Scientist: Let's begin with the surface being covered. The target is YunG, a bacterial protein, and the binder is a small bundle of helices. Here are the two chains.
Target, YunG: MIDVNILEQIFKNCWSIDSSSKWTKENPANGQCGVTSLVLHDLYGGDIVKTWTNDGWHFYLYINGDRIDLTKSQFREPIDYRDNPSSREEAFLDTNMEQYRYLKGSVLTKIVNFFS
Starting binder: QPLDPEEAEELAYKIYTNFGGNLERIRRVIKELYEKNKSKFGVSAEELEELLEKVEREVRRRR

A model of the two together, with the target as the first chain:
């Protein structure tokens, strides 16, 4: 499995205004949790899960008893992880097809470069 | 410089071993990688299919 820290760097270098309208240089993970969870789910499978935050539902991946939450950096406060069941359909309400295709394509290209 | 067939095979092997689990999902991921990055691959779609079958046999053998 790719080191989570390397995976986080790959996604951080891919997140942009094209993957979330809330993106900023200061908070590149802002608004990215749904779209990131969809791409991670494409790569690893597992379950998309959610927890409630002051900013609404926060999506991440749960696989083999572990959480993969690459977008936790968008929050100033610690997250109370409840691992509530969710789905690709729910996560997709947090994004759109254009943002999803952009992020997936960008991440896949970075992965090719990483293993080349 | 495009990946030659041996380099493409090694990339596929790394992807199968790093993402683990369902081989059908991983094959789909690799095909999407190929479609998005055709200029970086020095193999045809047919050659890709052949190398994926070879890599999948190796991955199954190790499970």
């Amino acid at each position: 499995m790719i080191d989570v820290n390397i995976l986080e760097q790959i996604f951080k270098n891919c997140w942009s205004i094209d993957s979330s309208s809330k993106w900023t240089k200061e908070n590149p993970a802002n608004g990215q949790c749904g779209v990131t969870s969809l791409v991670l789910h494409d790569l690893y499978g597992g379950d998309i899960v959610k927890t409630w935050t002051n900013d609404g539902w926060h999506f991440y991946l749960y696989i083999n008893g572990d959480r993969i939450d690459l977008t936790k950096s968008q929050f100033r406060e610690p997250i109370d992880y409840r691992d509530n069941p969710s789905s690709r359909e729910e996560a997709f309400l947090d994004t759109n097809m254009e943002q999803y295709r952009y992020l997936k394509g960008s991440v896949l290209t970075k992965i090719v470069n990483f293993f080349s | 410089q495009p990946l030659d067939p041996e380099e493409a095979e090694e990339l596929a092997y790394k992807i199968y071993t790093n993402f683990g689990g369902n081989l059908e999902r991983i094959r789909r991921v690799i095909k999407e990688l190929y479609e998005k990055n055709k200029s970086k691959f020095g193999v045809s779609a047919e050659e890709l299919e052949e190398l994926l079958e070879k890599v999948e046999r190796e991955v199954r053998r190790r499970r």
Which part of YunG does the binder sit on?

Colleague: Mostly a greasy stretch of one target helix: Leu108, Ile111, Val112 and Phe115, with Lys104, Thr109 and Asn113 adding charge and polarity. Beside it lie the target's Leu43 and Tyr44, and its first residues, Met1 and Ile2. The binder's helix 1 leans on Phe115, while helix 2 runs along Leu43, Lys104, Leu108 and Val112. Everything here, shapes and binding changes alike, is computed by a model that scores predicted interfaces, not measured.

Scientist: Then the starting design is the current lead. Step one is Leu3Phe, in the loop before helix 1. Is it harmful or helpful to the complex?

Colleague: Harmful, and by a large margin in the prediction, so the lead stays. Leu3 only grazes the target's Ser116, and with Phe3 the model no longer settles on a reliable placement. Phenylalanine is bulkier, but so slight a contact doesn't explain so large a drop.

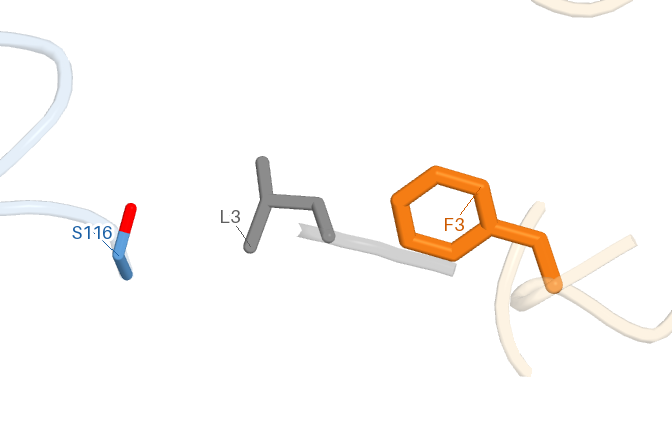
Leu3Phe laid onto the earlier design's pose, with the old side chain gray, the new one orange and the target's Ser116 blue. Throughout, dashed lines are the polar contacts of just the one model drawn; the description keeps to bonds found in a majority of the models.

Scientist: Next, Leu33Met on helix 2. If it were made, would binding to YunG suffer?

Colleague: Yes, the model expects it to suffer badly, and the lead is unchanged. Leu33 nestles against the target's Leu108 and Val112; with Met33 the predicted arrangement becomes unreliable. Methionine is also greasy, so polarity isn't the issue. Its longer, more flexible chain may simply fill this spot less well.

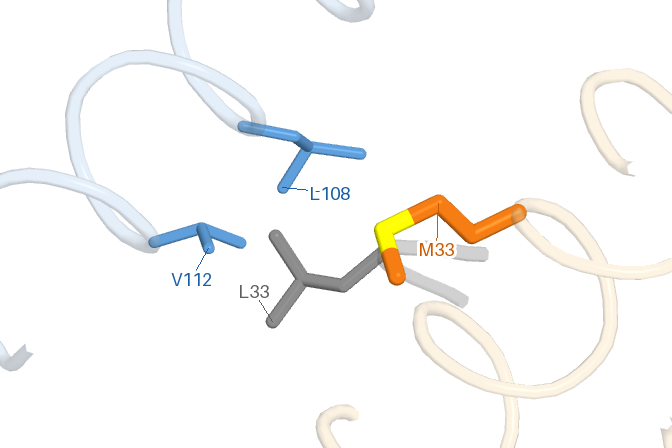
Leu33Met laid onto the earlier design's pose, beside the target's Leu108 and Val112.

Scientist: A double swap now, Ile15Val/Lys36Glu. True or false: it changes binding very little?

Colleague: False; predicted binding deteriorates sharply, and the lead is kept. Ile15, on helix 1, touches the target's Phe115, and Lys36, on helix 2, rests on Gly105. Neither contact can be traced afterwards, because the model finds no trustworthy pose. Valine is smaller than isoleucine, and glutamate reverses lysine's charge, but this pair can't say which matters.

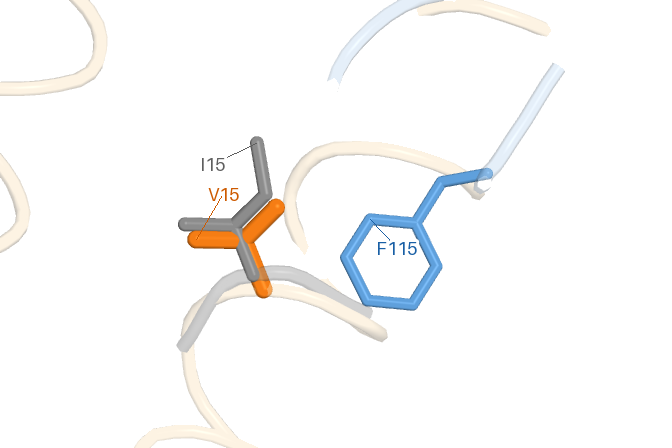
Ile15Val laid onto the earlier design's pose, beside the target's Phe115.

Scientist: Leu11Tyr, on helix 1. Does that give a stronger binder than the current lead, or a weaker one?

Colleague: A much weaker one, by prediction, so it isn't carried forward. Leu11 presses on the target's Phe115, and the model can't place the Tyr11 version with confidence. Tyrosine has an aromatic ring, but also a polar hydroxyl, which may be unwelcome against such a greasy surface.

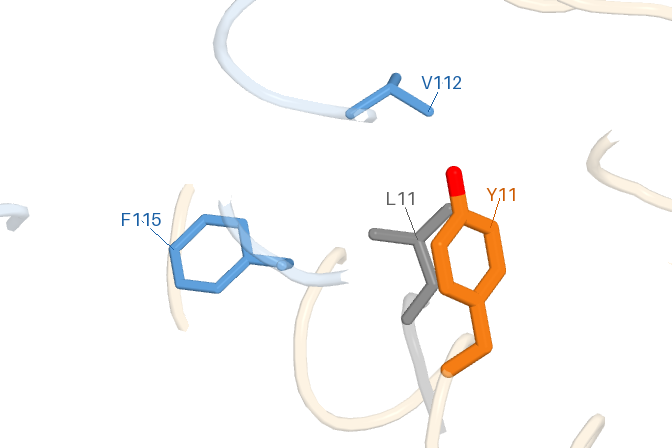
Leu11Tyr beside the target's Val112 and Phe115.

Scientist: Another pair: Arg25Leu on helix 2 with Lys40Tyr in the loop after it. Does it hurt the binder's binding?

Colleague: Yes, the model has it hurting binding severely, and the lead stands. Arg25 hydrogen-bonds to the backbone of the target's Leu43 and lies against Leu43, Tyr44 and Gly45. Lys40 hydrogen-bonds to Asn113. No dependable pose remains to show what replaces them. Leucine can't make a side-chain hydrogen bond, a likely cost at 25, though the share owed to each swap is unknown.

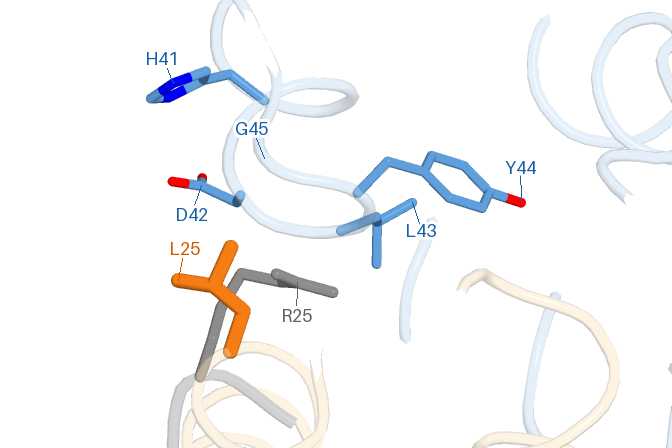
Arg25Leu beside the target's His41, Asp42, Leu43, Tyr44 and Gly45.

Scientist: Then Val29Ala/Asn37Gln, on helix 2 and just past its end. Is this variant worse than the current lead?

Colleague: Yes, far worse in the prediction, so the starting design remains the lead. Val29 covers the target's Leu43, while Asn37 touches and hydrogen-bonds to Thr109. The model loses its grip on the complex once both change. Alanine offers less greasy surface, and glutamine is longer than asparagine; either could contribute, and the two aren't separated.

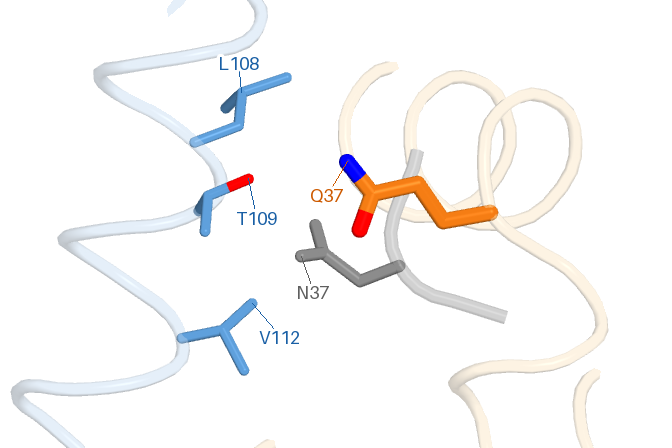
Asn37Gln laid onto the earlier design's pose, beside the target's Leu108, Thr109 and Val112.

Scientist: Back to position 11 with Leu11Phe. Harmful or helpful?

Colleague: Helpful: predicted binding improves clearly, and this variant becomes the current lead. Where Leu11 met only the target's Phe115, Phe11 reaches Val112, Phe115 and Ser116. Elsewhere, the binder's Phe41 now touches Val112, and Asn18 gains a backbone-to-backbone hydrogen bond with Ile2 but loses its side-chain contact there. A larger, wholly greasy ring probably suits this patch; tyrosine, with its added hydroxyl, did not.

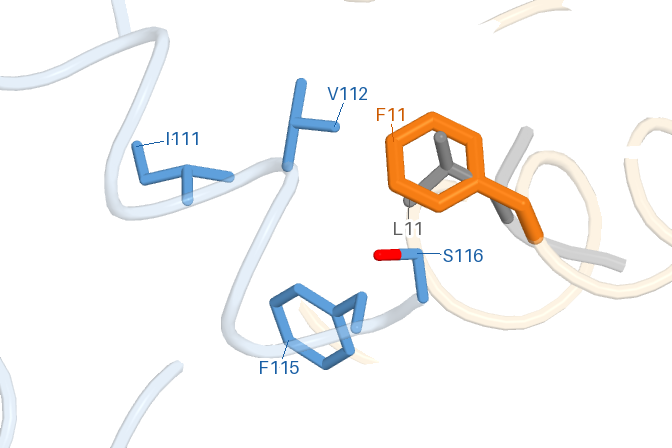
Leu11Phe beside the target's Ile111, Val112, Phe115 and Ser116.

Scientist: On that new lead, Asn18Gly, in helix 1. Would binding suffer?

Colleague: Yes, heavily, according to the model, so the Phe11 design stays in front. Asn18 pairs backbone to backbone with the target's Met1 and Ile2, and its side chain lies on Phe115. With Gly18 there is no pose worth reading. Glycine has no side chain to offer Phe115 and makes a helix more flexible, which probably both count against it.

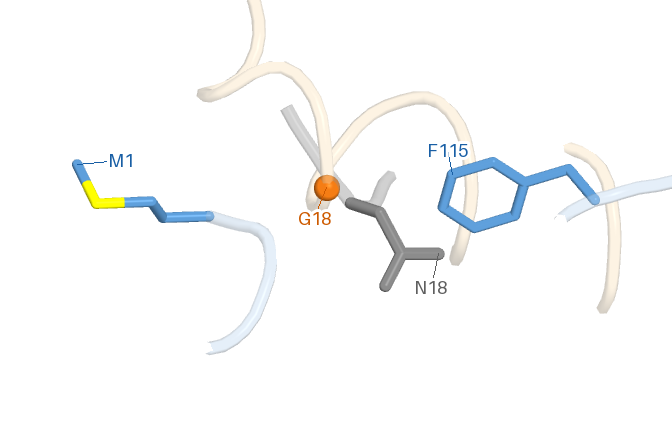
Asn18Gly laid onto the earlier design's pose, beside the target's Met1 and Phe115.

Scientist: Ile15Val again, this time alone. True or false: it changes binding very little?

Colleague: False; binding is predicted to deteriorate, plainly though not drastically, and the lead doesn't move. Val15 still touches the target's Phe115. What goes is nearby: Lys14 loses its hydrogen bond to the backbone of Phe115, and Leu3 and Phe11 both lose Ser116. Valine's smaller side chain may let this end of the interface loosen.

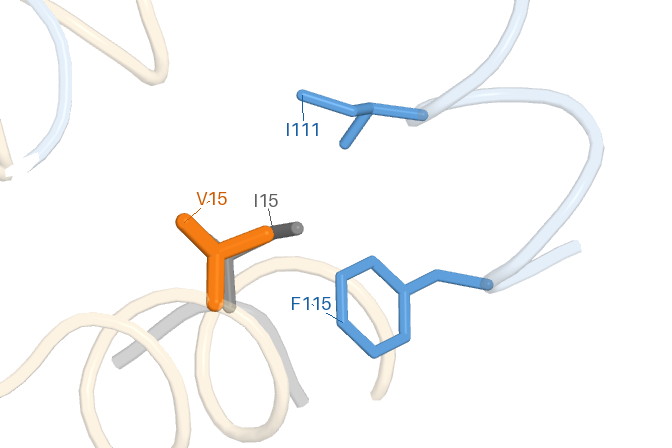
Ile15Val beside the target's Ile111 and Phe115.

Scientist: Phe19Leu/Leu33Ile, one swap on each of the two helices. A stronger binder than the current lead, or a weaker one?

Colleague: A stronger one, by a clear margin in the prediction, and it becomes the lead. The contacts don't readily show why. Leu19 keeps the target's Leu43 and Tyr44 but gives up Ile2 and Ile111, which Phe19 reached. Ile33 keeps Leu108 and Val112 but not Ile111. Phe11 also loses Ser116. The one gain is a hydrogen bond from Arg25 to the backbone of Tyr44. Both new side chains stay greasy, and the credit can't be divided between them.

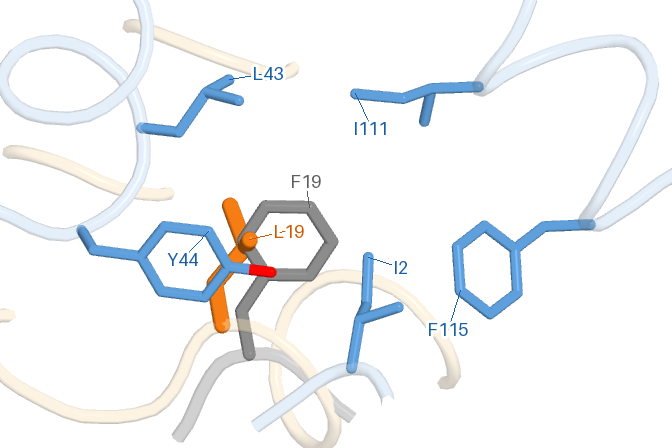
Phe19Leu beside the target's Ile2, Leu43, Tyr44, Ile111 and Phe115.

Scientist: With Leu19 and Ile33 now in the lead, try Asn18Gly/Arg60Lys. Does that hurt binding?

Colleague: Yes, it is predicted to hurt binding greatly, so the lead holds. Here the model does give a pose. Gly18 keeps a backbone pairing with the target's Ile2 and gains a backbone hydrogen bond to Tyr44, but the side-chain contacts with Ile2 and Phe115 vanish. Lys14 also loses its bond to the backbone of Phe115. Residue 60, on helix 3, has no steady target contact before or after. The missing side chain at 18 is the likelier problem, though the pair doesn't prove it.

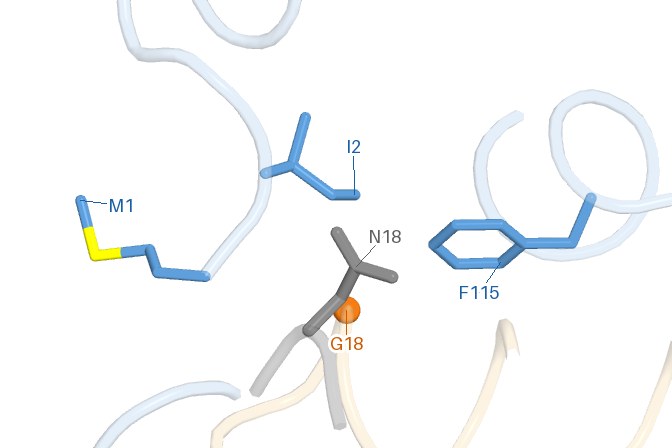
Asn18Gly beside the target's Met1, Ile2 and Phe115.

Scientist: Gly21Leu/Lys40Arg, both in loops. Is this variant worse than the current lead?

Colleague: Yes, worse by a plain margin in the model, and it is set aside. Arg40 keeps both of Lys40's contacts, touching the target's Val112 and hydrogen-bonding to Asn113. Position 21 meets nothing steady on the target either way. The visible losses are Arg25's bond to the backbone of Tyr44 and Ile33's contact with Val112, while Phe11 gains Ile111. Which swap causes this is unclear.

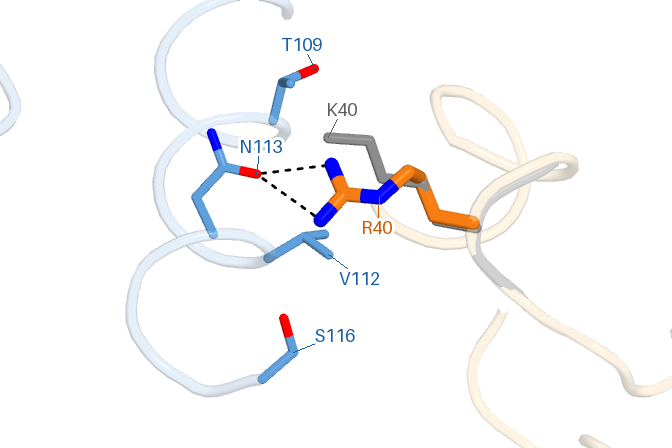
Lys40Arg beside the target's Thr109, Val112, Asn113 and Ser116.

Scientist: Phe11Arg/Lys40Arg. Harmful or helpful?

Colleague: Harmful, with a large predicted loss, so the lead is untouched. Phe11 sits on the target's Val112 and Phe115, and no credible pose survives its replacement. A charged arginine is a poor match for that greasy pair, which is a reasonable suspicion, but Lys40Arg came along too.

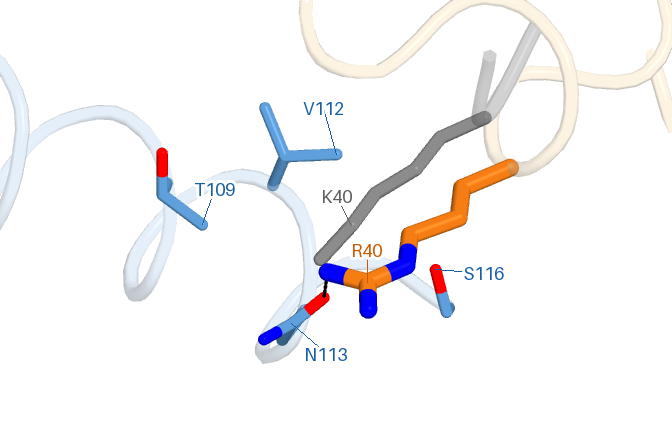
Lys40Arg, from the paired variant, beside the target's Thr109, Val112, Asn113 and Ser116.

Scientist: Asn18Gly/Leu23Phe. If both were made, would binding suffer?

Colleague: Yes, the model predicts a steep loss, and the lead remains. Gly18 holds its backbone pairing with the target's Met1 but drops the one with Ile2, along with the side-chain contacts to Ile2 and Phe115. Leu3 loses Ser116, and Asn37 no longer touches Thr109. Residue 23 has no steady target contact in either form. Losing asparagine's side chain again fits the result, without excluding a part for Phe23.

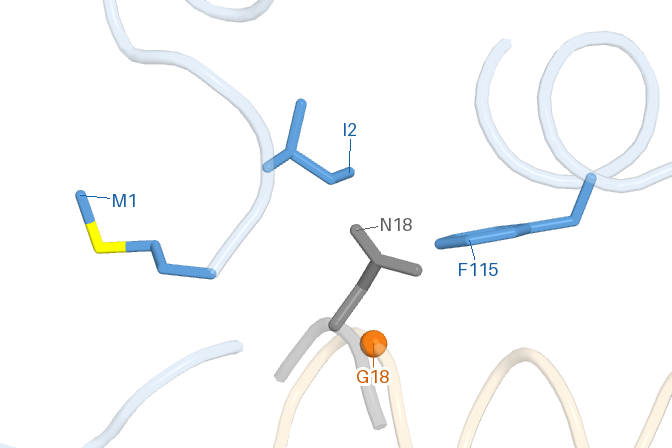
Asn18Gly, from the pair with Leu23Phe, beside the target's Met1, Ile2 and Phe115.

Scientist: Lys40Leu by itself. True or false: binding changes very little?

Colleague: False; binding is expected to deteriorate strongly, and the lead is retained. Lys40 both touches the target's Val112 and hydrogen-bonds to Asn113. Leucine could still offer grease to Val112 but can't hydrogen-bond through its side chain, a likely reason the model can't settle the complex.

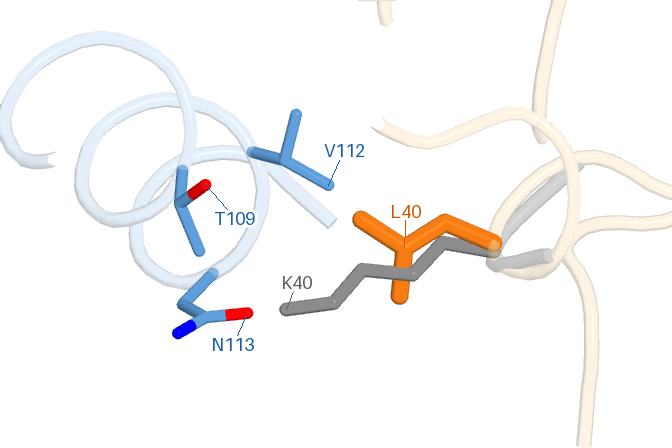
Lys40Leu laid onto the earlier design's pose, beside the target's Thr109, Val112 and Asn113.

Scientist: And Lys40Arg alone: a stronger binder than the current lead, or a weaker one?

Colleague: A far weaker one, as modelled, and the lead is kept. This is hard to explain. Arginine keeps the positive charge and can hydrogen-bond, and beside Leu21 it held both of lysine's contacts with a smaller predicted loss. Alone, it leaves the model without a firm pose. Its larger head group may fit poorly, but the contacts don't settle that.

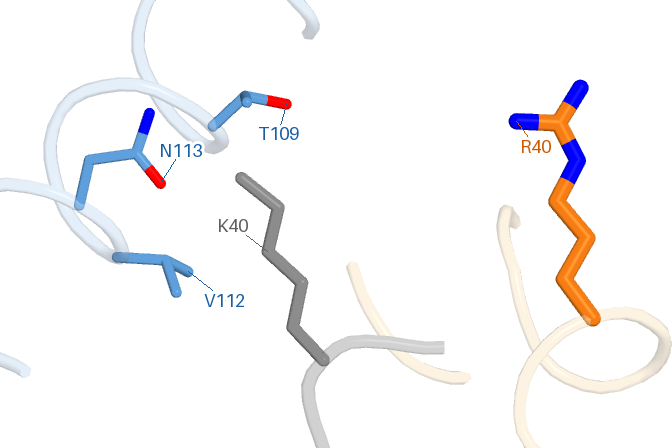
Lys40Arg laid onto the earlier design's pose, beside the target's Thr109, Val112 and Asn113.

Scientist: So which design finishes as the overall best?

Colleague: The one carrying Leu11Phe and Phe19Leu/Leu33Ile, predicted to bind far better than the start.
Final binder: QPLDPEEAEEFAYKIYTNLGGNLERIRRVIKEIYEKNKSKFGVSAEELEELLEKVEREVRRRR

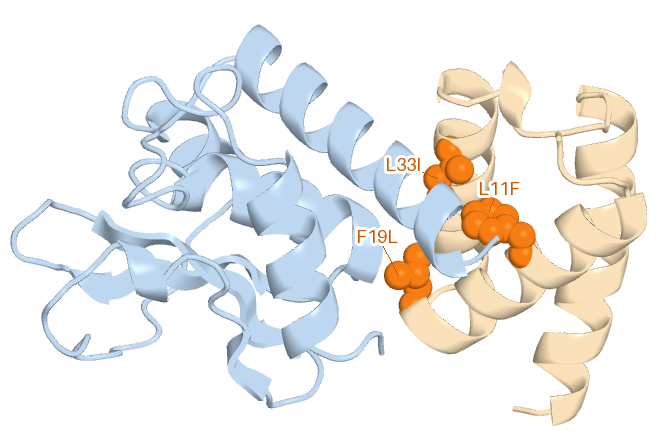
The whole final complex, with the target pale blue, the binder pale orange and the side chains that differ from the start shown as orange spheres.

Scientist: What does this surface of YunG want from a binder, then?

Colleague: The predictions favor a greasy core with polar anchors around it. Against the target's Val112 and Phe115, position 11 wants phenylalanine; leucine is weaker, tyrosine fails alone, and arginine fails in a pair. Position 15 prefers isoleucine to the smaller valine. Leucine at 19 and isoleucine at 33 work as a pair, their separate merits unknown, while methionine at 33 is best avoided.

Position 18 should keep asparagine, since glycine is followed by a large loss each time, once on its own. Position 40 should keep lysine: leucine and arginine each fail alone. Phenylalanine at 3 is also disfavored, for reasons the contacts don't show.

Arg25, Val29, Lys36 and Asn37 are sensible to keep for their contacts, but they changed only alongside other swaps, so their individual weight is unproven. Glu32, which forms a salt bridge with the target's Lys104, was never varied; an acidic side chain makes sense there on charge alone.